The starting design was an 85-residue helical minibinder that lay with its fourth helix against a bacterial methylated-DNA--protein-cysteine methyltransferase, with some support from its third helix. None of these binders was made or assayed, so all structures and outcomes are computed predictions.

Target sequence: MKKRFSYQTKIGNIYITEDKSSIVGINFKKPLTPAEEVETLLMREAFTQIEEYLAGRRKEFRLPLKPKGTYFQEKVWEELQKIPYGHTVSYKEIAQAIGQPKAMRAVGQANNKNNIAICIPCHRVISADGKLSGYAGGVKVKQFLLDLEREVIKKEGIKNAI

Starting binder sequence: QLQEYIEERSAEVSRQFSRKALERFKRRVARVLERAARGEEGGEEEDEKEDEKEAGEEGEDYLDVAAEYIADLNMRIQAAKAAAQ

Predicted starting complex, target first:
């Protein structure tokens, strides 16, 4: 039986789902799939890392993530995890990276269906014209995460120049 | 198994969308399989554009679903070819 617990963050409630000692879901809305309502040590570690990230103190997550999806979805999510903190890529760039350079619509769908928000950085994929769309937590959360990362990088650049 | 995958995705398209959408989806699948059998790549963009011209009110939702199923089918075909070598 999967295990699930909710946490309140400054960007809203998140629901962390664990299966067999791996994180399989981080969602902004309560998933409909069955799960035992129980908090685990792994979930508390995940929540701690998410809180550090939201405070601007963490750029990388060190968690056992196991997103489950179709072959295509999992390839897309794997590529998302390679996008550096503070950077964005286009849907076309992801399509190219997975060997299906014309599959931009499909990449958009897979990006929107990301099971593990924040830790798999689907918020870092934007359209070539810079518009934001297709985020599980909504466009406002996506913009917040992008702004957070940009501000952290900017502050580090100022400190390093001093 | 590819055939089982195709049958399951076709059933999902049929449940969510019109009979005409299902016919178009099946045509796209057939073209993917024909190109794979000939060792050819590409053609998905042309198939998608042709599908888009016919899509009507089901438009973007159907096209989004179909695009993902076709991209995943291509992944499964690639995986099957790699395993055979």
């Amino acid at each position: 039986m999967k295990k699930r617990f909710s946490y309140q963050t400054k960007i809203g409630n998140i629901y962390i789902t664990e299966d067999k000692s791996s994180i399989v879901g981080i969602n902004f809305k309560k998933p409909l799939t069955p799960a035992e309502e129980v908090e685990t040590l792994l979930m508390r570690e995940a929540f701690t890392q998410i809180e550090e990230y939201l405070a601007g103190r963490r750029k990388e997550f060190r968690l056992p993530l196991k997103p489950k999806g179709t072959y295509f979805q999992e390839k897309v999510w794997e590529e998302l995890q390679k996008i550096p903190y503070g950077h964005t890529v286009s849907y076309k760039e992801i399509a190219q990276a997975i060997g299906q350079p014309k599959a931009m619509r499909a990449v958009g769908q897979a990006n929107n269906k990301n099971n593990i928000a924040i830790c798999i950085p689907c918020h870092r994929v934007i359209s070539a014209d810079g518009k934001l769309s297709g985020y599980a937590g909504g466009v406002k959360v996506k913009q917040f995460l992008l702004d957070l990362e940009r501000e952290v990088i900017k502050k580090e650049g100022i400190k390093n120049a001093i | 198994q590819l055939q089982e995958y195709i049958e399951e995705r076709s059933a999902e398209v049929s449940r969510q969308f019109s009979r005409k959408a299902l016919e178009r989806f099946k045509r796209r699948v057939a073209r993917v399989l024909e190109r794979a059998a000939r060792g050819e790549e590409g053609g998905e963009e042309e198939d998608e554009k042709e599908d888009e011209k016919e899509a009507g009110e089901e438009g973007e939702d159907y096209l989004d679903v179909a695009a993902e199923y076709i991209a995943d089918l291509n992944m499964r075909i690639q995986a099957a070819k790699a395993a055979a070598q």

At one end of the interface, acidic binder residues paired with the target's K102 and R105. In the middle, the binder's A67 and A71 sat against the target surface, and farther along, its D72, M75 and R76 met the patch around target Y71 and F72. This design was the initial template, meaning the best design so far, from which each variant was made and against which it was judged.

The first variant changed E to F at position 45, E to R at 52, L to N at 63 and M to F at 75. Binder E45 had paired with target K102, E52 and L63 had bordered target R105, and M75 had rested on target Y71, F72, K75 and I98. The set was predicted to be strongly deleterious. No reliable pose emerged, perhaps because a salt bridge was lost and a positive charge arrived near R105.

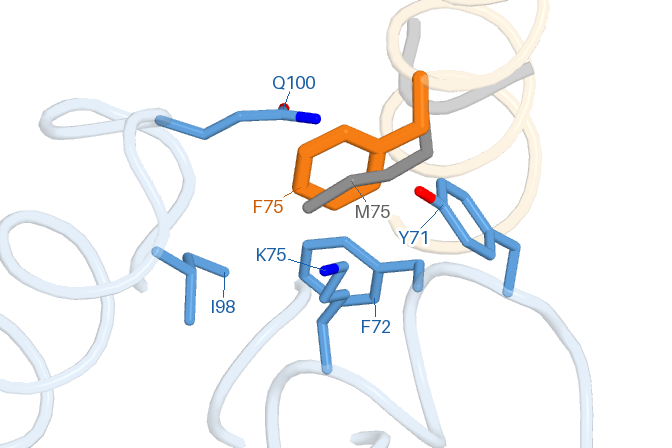
M to F at binder position 75, with the old side chain gray, the new one orange, and target Y71, F72, K75 and I98 blue. These views use one predicted model apiece and draw its polar contacts as dashes; a bond that most other predictions lack is treated as absent in the text.

The next changes were E to R at position 48, E to Q at 52, R to I at 76 and A to F at 79. E48 had formed a salt bridge with target R105, which E52 grazed, while R76 and, faintly, A79 had touched target Y71. This variant underperformed badly in silico. Repulsion between the new arginine and R105 was a plausible contributor.

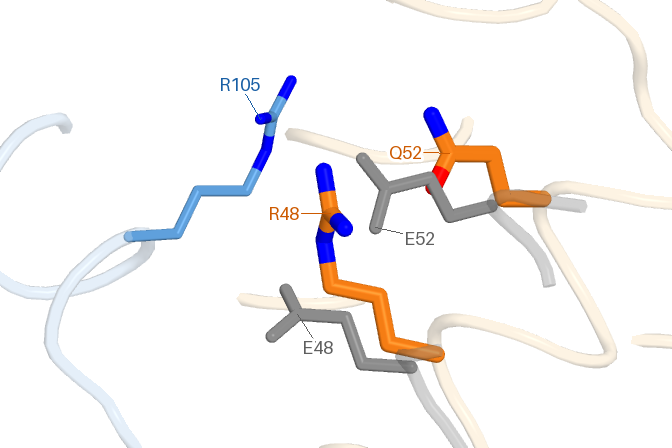
E to R at position 48 and E to Q at 52, beside target R105.

A single change, E to M at position 68, replaced a glutamate that hydrogen-bonded to target Q73, lay against Q109 and paired with K113. It was expected to reduce affinity. The pose was uncertain, but in this template methionine apparently did not make up for the lost polar contacts.

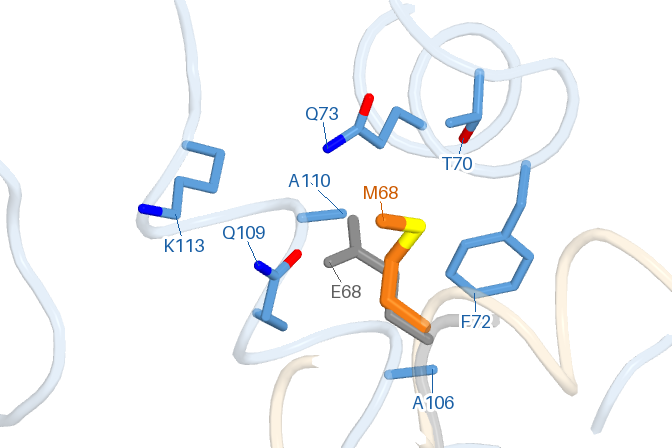
E to M at position 68, among target Q73, Q109 and K113.

Changing A to I at position 67 enlarged a residue nestled against target R105 and A106. The result underperformed in silico, suggesting too little room for a branched side chain.

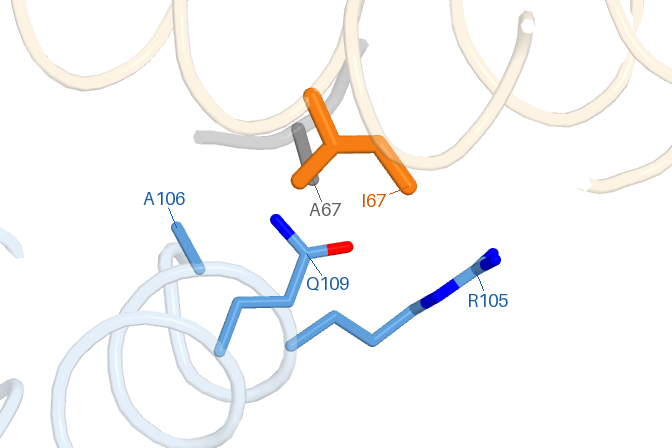
A to I at position 67, facing target R105 and A106.

Another variant combined E to D at position 52, L to P at 63, D to S at 64 and A to K at 67. All the original residues had bordered target R105, D64 through a salt bridge. A large loss of affinity was predicted. Proline can disrupt a helix, and removing an acid while adding a base probably suited R105 poorly, though the effects could not be separated.

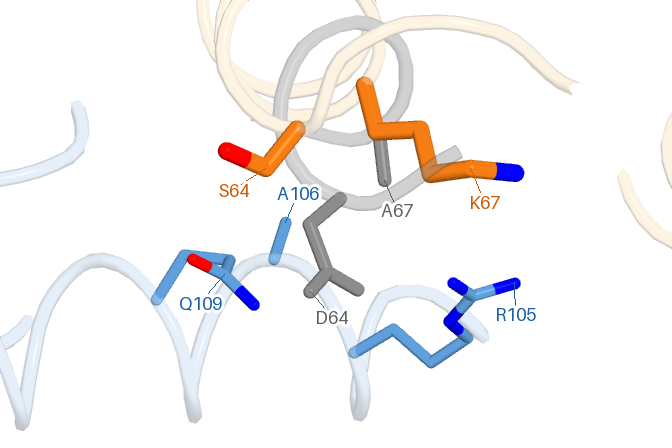
A to K at position 67 and D to S at 64, near target R105, A106 and Q109.

E to L at position 68 came with D to Y at 72, N to Y at 74 and A to L at 79. E68 had engaged target Q73, Q109 and K113, and D72 had hydrogen-bonded to the backbone of target Y71 and F72, whereas N74 and A79 made only glancing contact. The combination was predicted to be highly deleterious. It had no dependable pose, possibly because two polar anchors were replaced at once.

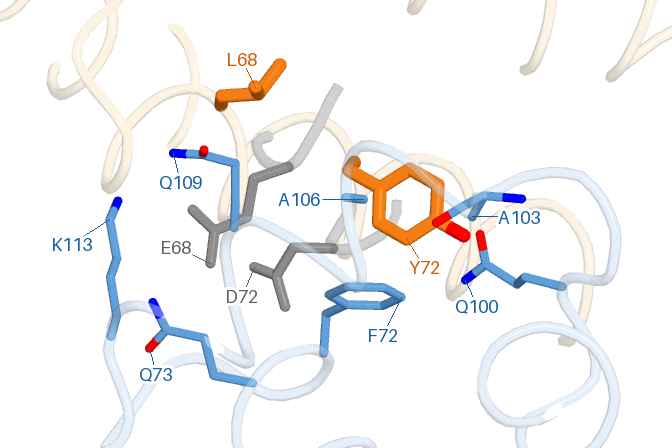
E to L at position 68 and D to Y at 72, overlaid on the template's pose near target F72, Q73 and K113.

The following variant changed V to Q at position 65, E to M at 68, M to I at 75 and R to V at 76. V65 had lacked a steady partner, E68 had held target Q73, Q109 and K113, and M75 and R76 had shared the patch around target Y71. It far outperformed the starting design in silico and became the template.

Binder Q65 now hydrogen-bonded to target Q109, and M68 lay across target T70, Q73, A106 and Q109. Binder I75 covered target Y71, F72 and K75, with V76 also on Y71. Elsewhere, binder E52 gained a salt bridge to target R105, and D72 settled against target Y71. Since M68 alone had been unfavorable, its effect seemed to depend on its neighbors. The new hydrogen bond and compact hydrophobic packing may both have helped, but no one change could be credited.

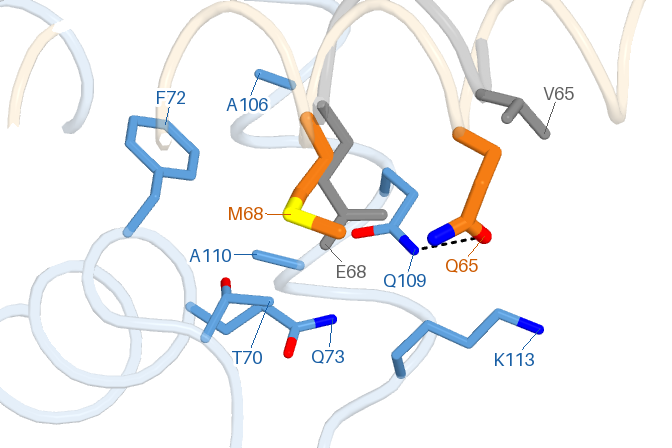
E to M at position 68 and V to Q at 65, with target T70, Q73, A106 and Q109.

In this template, E to F at position 52 removed the newly formed salt bridge with target R105. The change was predicted to be neutral and was not kept. Phenylalanine found no lasting contact, so the bridge appeared dispensable, probably because binder E48, E60 and D64 also served that arginine.

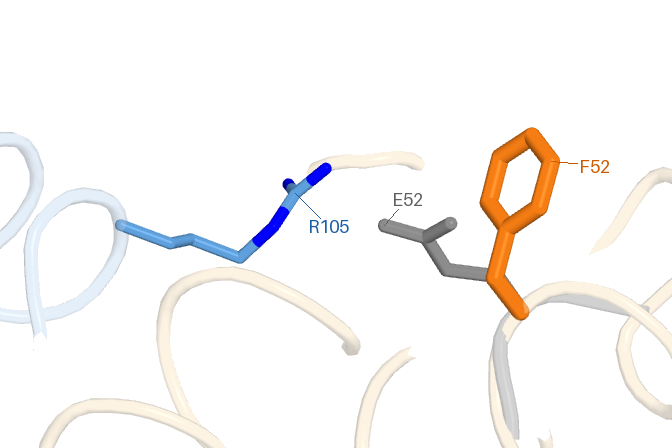
E to F at position 52, near target R105.

A to Y at position 71 altered an alanine that touched target F72 and hydrogen-bonded through its backbone to target Q100. Affinity was expected to fall sharply. An aromatic ring probably could not fit where the helix approached so closely.

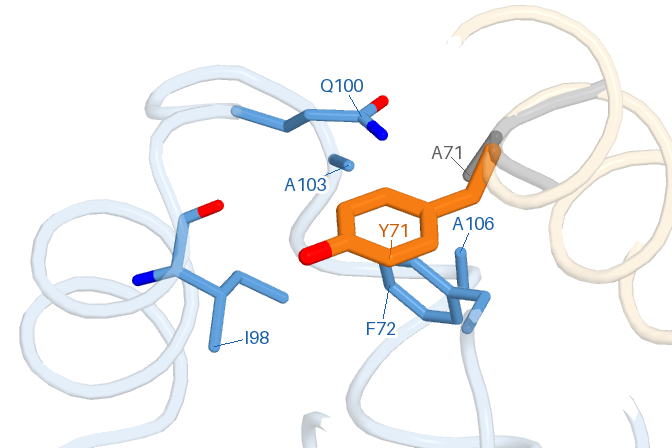
A to Y at position 71, overlaid on the template's pose beside target F72, Q100 and A103.

N to K at position 74 replaced a residue that only brushed target Q100. It was predicted to be beneficial and was carried forward into the template. The lysine lay against Q100, suggesting that its longer side chain reached a surface that asparagine could scarcely use.

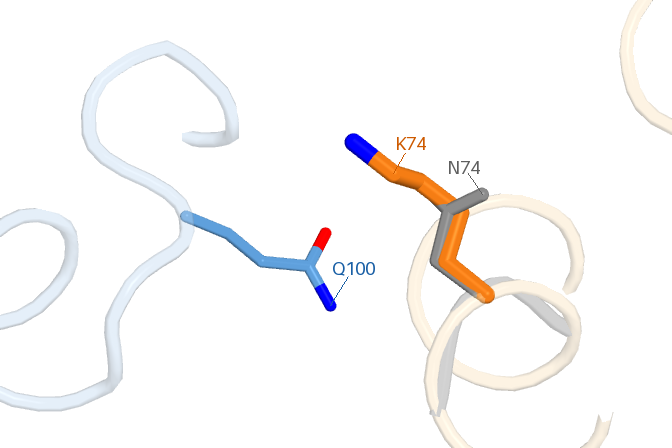
N to K at position 74, beside target Q100.

A to V at position 71 made a smaller addition at the site next to target F72 and Q100. This variant underperformed by a wide margin in silico. With valine and tyrosine both disfavored, the space seemed to admit little more than a methyl group.

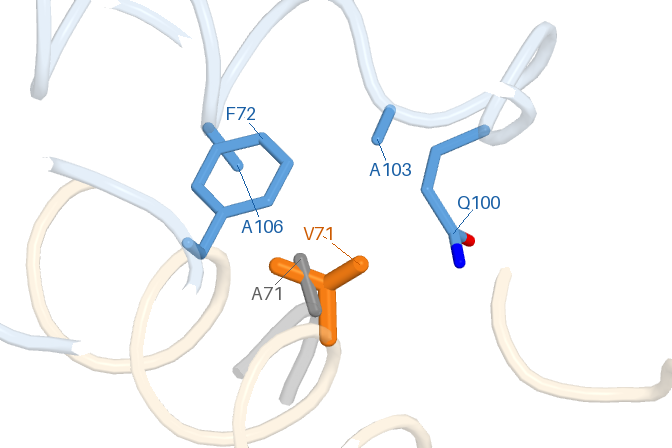
A to V at position 71, among target F72, Q100, A103 and A106.

D to M at position 72 exchanged the aspartate that contacted target T70, Y71 and F72 and bonded to the backbone of the latter two. It was expected to reduce affinity greatly. Aspartate is well suited to accepting hydrogen bonds from exposed amides at the start of a helix, a role methionine presumably could not fill.

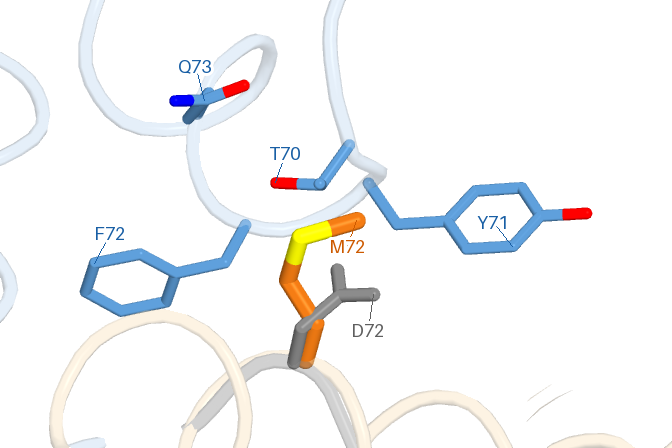
D to M at position 72, overlaid on the template's pose at target T70, Y71 and F72.

A further variant changed E to D at position 45, E to Q at 60, D to Y at 64 and Q to R at 65. E45 had paired with target K102, E60 and D64 with target R105, and Q65 with target Q109. Together the changes were predicted to be severely deleterious. The placement was unresolved, but stripping negative charge from around R105 offered one explanation.

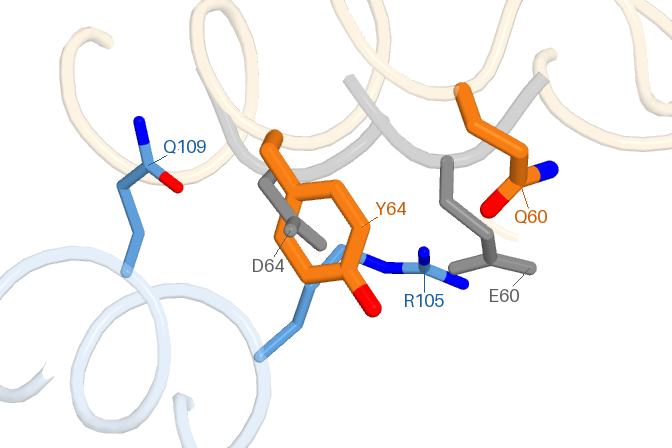
D to Y at position 64 and E to Q at 60, near target R105 and Q109.

D to Y at position 72, this time alone, put a ring in place of the aspartate bonded to the backbone of target Y71 and F72. It underperformed heavily in silico. As with methionine, extra hydrophobic surface appeared to be no substitute for a short hydrogen-bond acceptor.

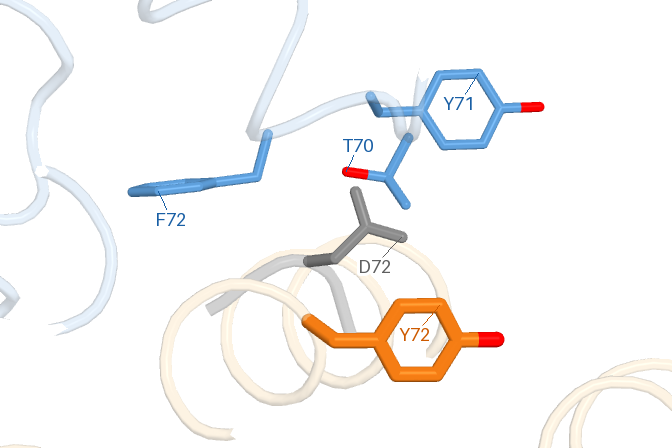
D to Y at position 72, overlaid on the template's pose beside target T70, Y71 and F72.

E to K at position 48 reversed the charge of a residue that leaned on target R105 and formed a salt bridge with it. Predicted affinity dropped steeply, most likely because attraction gave way to repulsion.

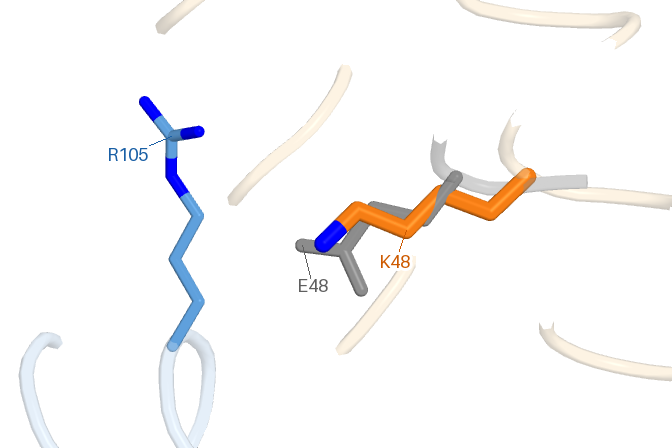
E to K at position 48, facing target R105.

E to N at position 45 was tried with L to K at 63, M to L at 68 and D to E at 72. On the target, the old residues had touched K102, R105, the surface around Q73, and the backbone of Y71 and F72, respectively. The variant was predicted to be strongly deleterious. Without a trustworthy pose the cause remained open, although lysine may have repelled R105 and glutamate may have been too long for the backbone bonds.

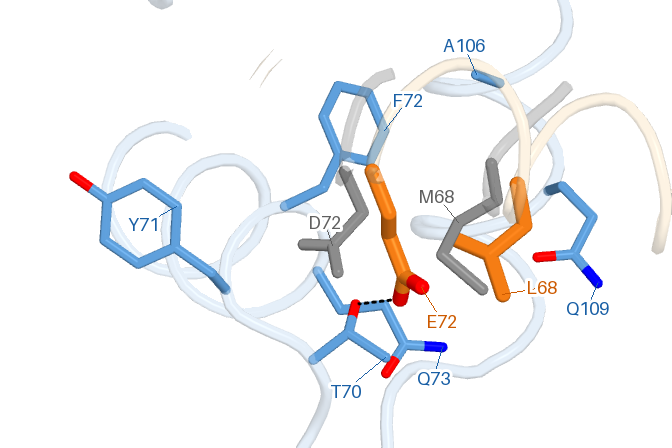
D to E at position 72 and M to L at 68, with target T70, Y71, F72, Q73 and Q109.

Another set changed L to V at position 63, Q to T at 65, A to M at 67 and K to L at 74. Their target partners had been R105, Q109, R105 with A106, and Q100, respectively. It fell far short of the template in silico. Crowding at position 67 would agree with the isoleucine result, though the other changes could also have contributed.

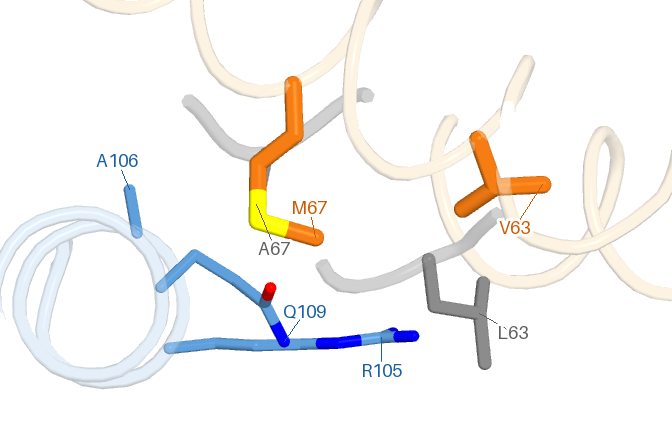
A to M at position 67 and L to V at 63, near target R105, A106 and Q109.

The best design overall carried V to Q at position 65, E to M at 68, N to K at 74, M to I at 75 and R to V at 76. It had a confidently modelled interface and far outperformed the start in silico.

Final binder sequence: QLQEYIEERSAEVSRQFSRKALERFKRRVARVLERAARGEEGGEEEDEKEDEKEAGEEGEDYLDQAAMYIADLKIVIQAAKAAAQ

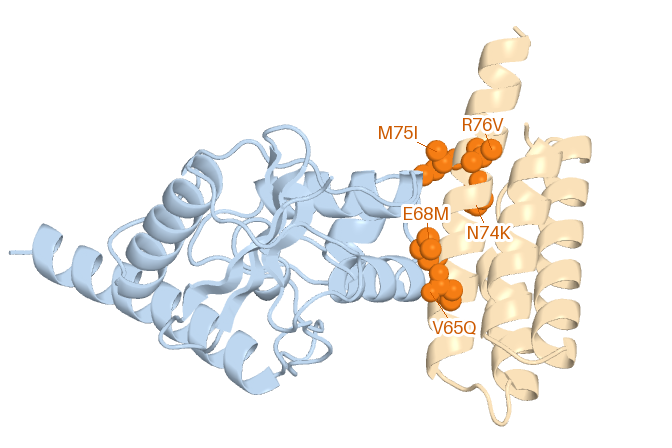
The final complex, with the target pale blue, the binder pale orange, and side chains that differ from the start as orange spheres.

For this target, the predictions favored acidic binder residues facing its K102 and R105: E45, E48, E60 and D64, with the clearest evidence for E48, while E52 was dispensable. They favored alanine at binder positions 67 and 71, and aspartate at 72 to meet the target backbone. Around that core, they preferred polar Q65 and hydrophobic M68, I75 and V76 as a group, plus a lysine at 74 reaching target Q100. They disfavored positive charge near target R105, added bulk at either alanine, and trading the hydrogen bonds of binder D72 for hydrophobic surface.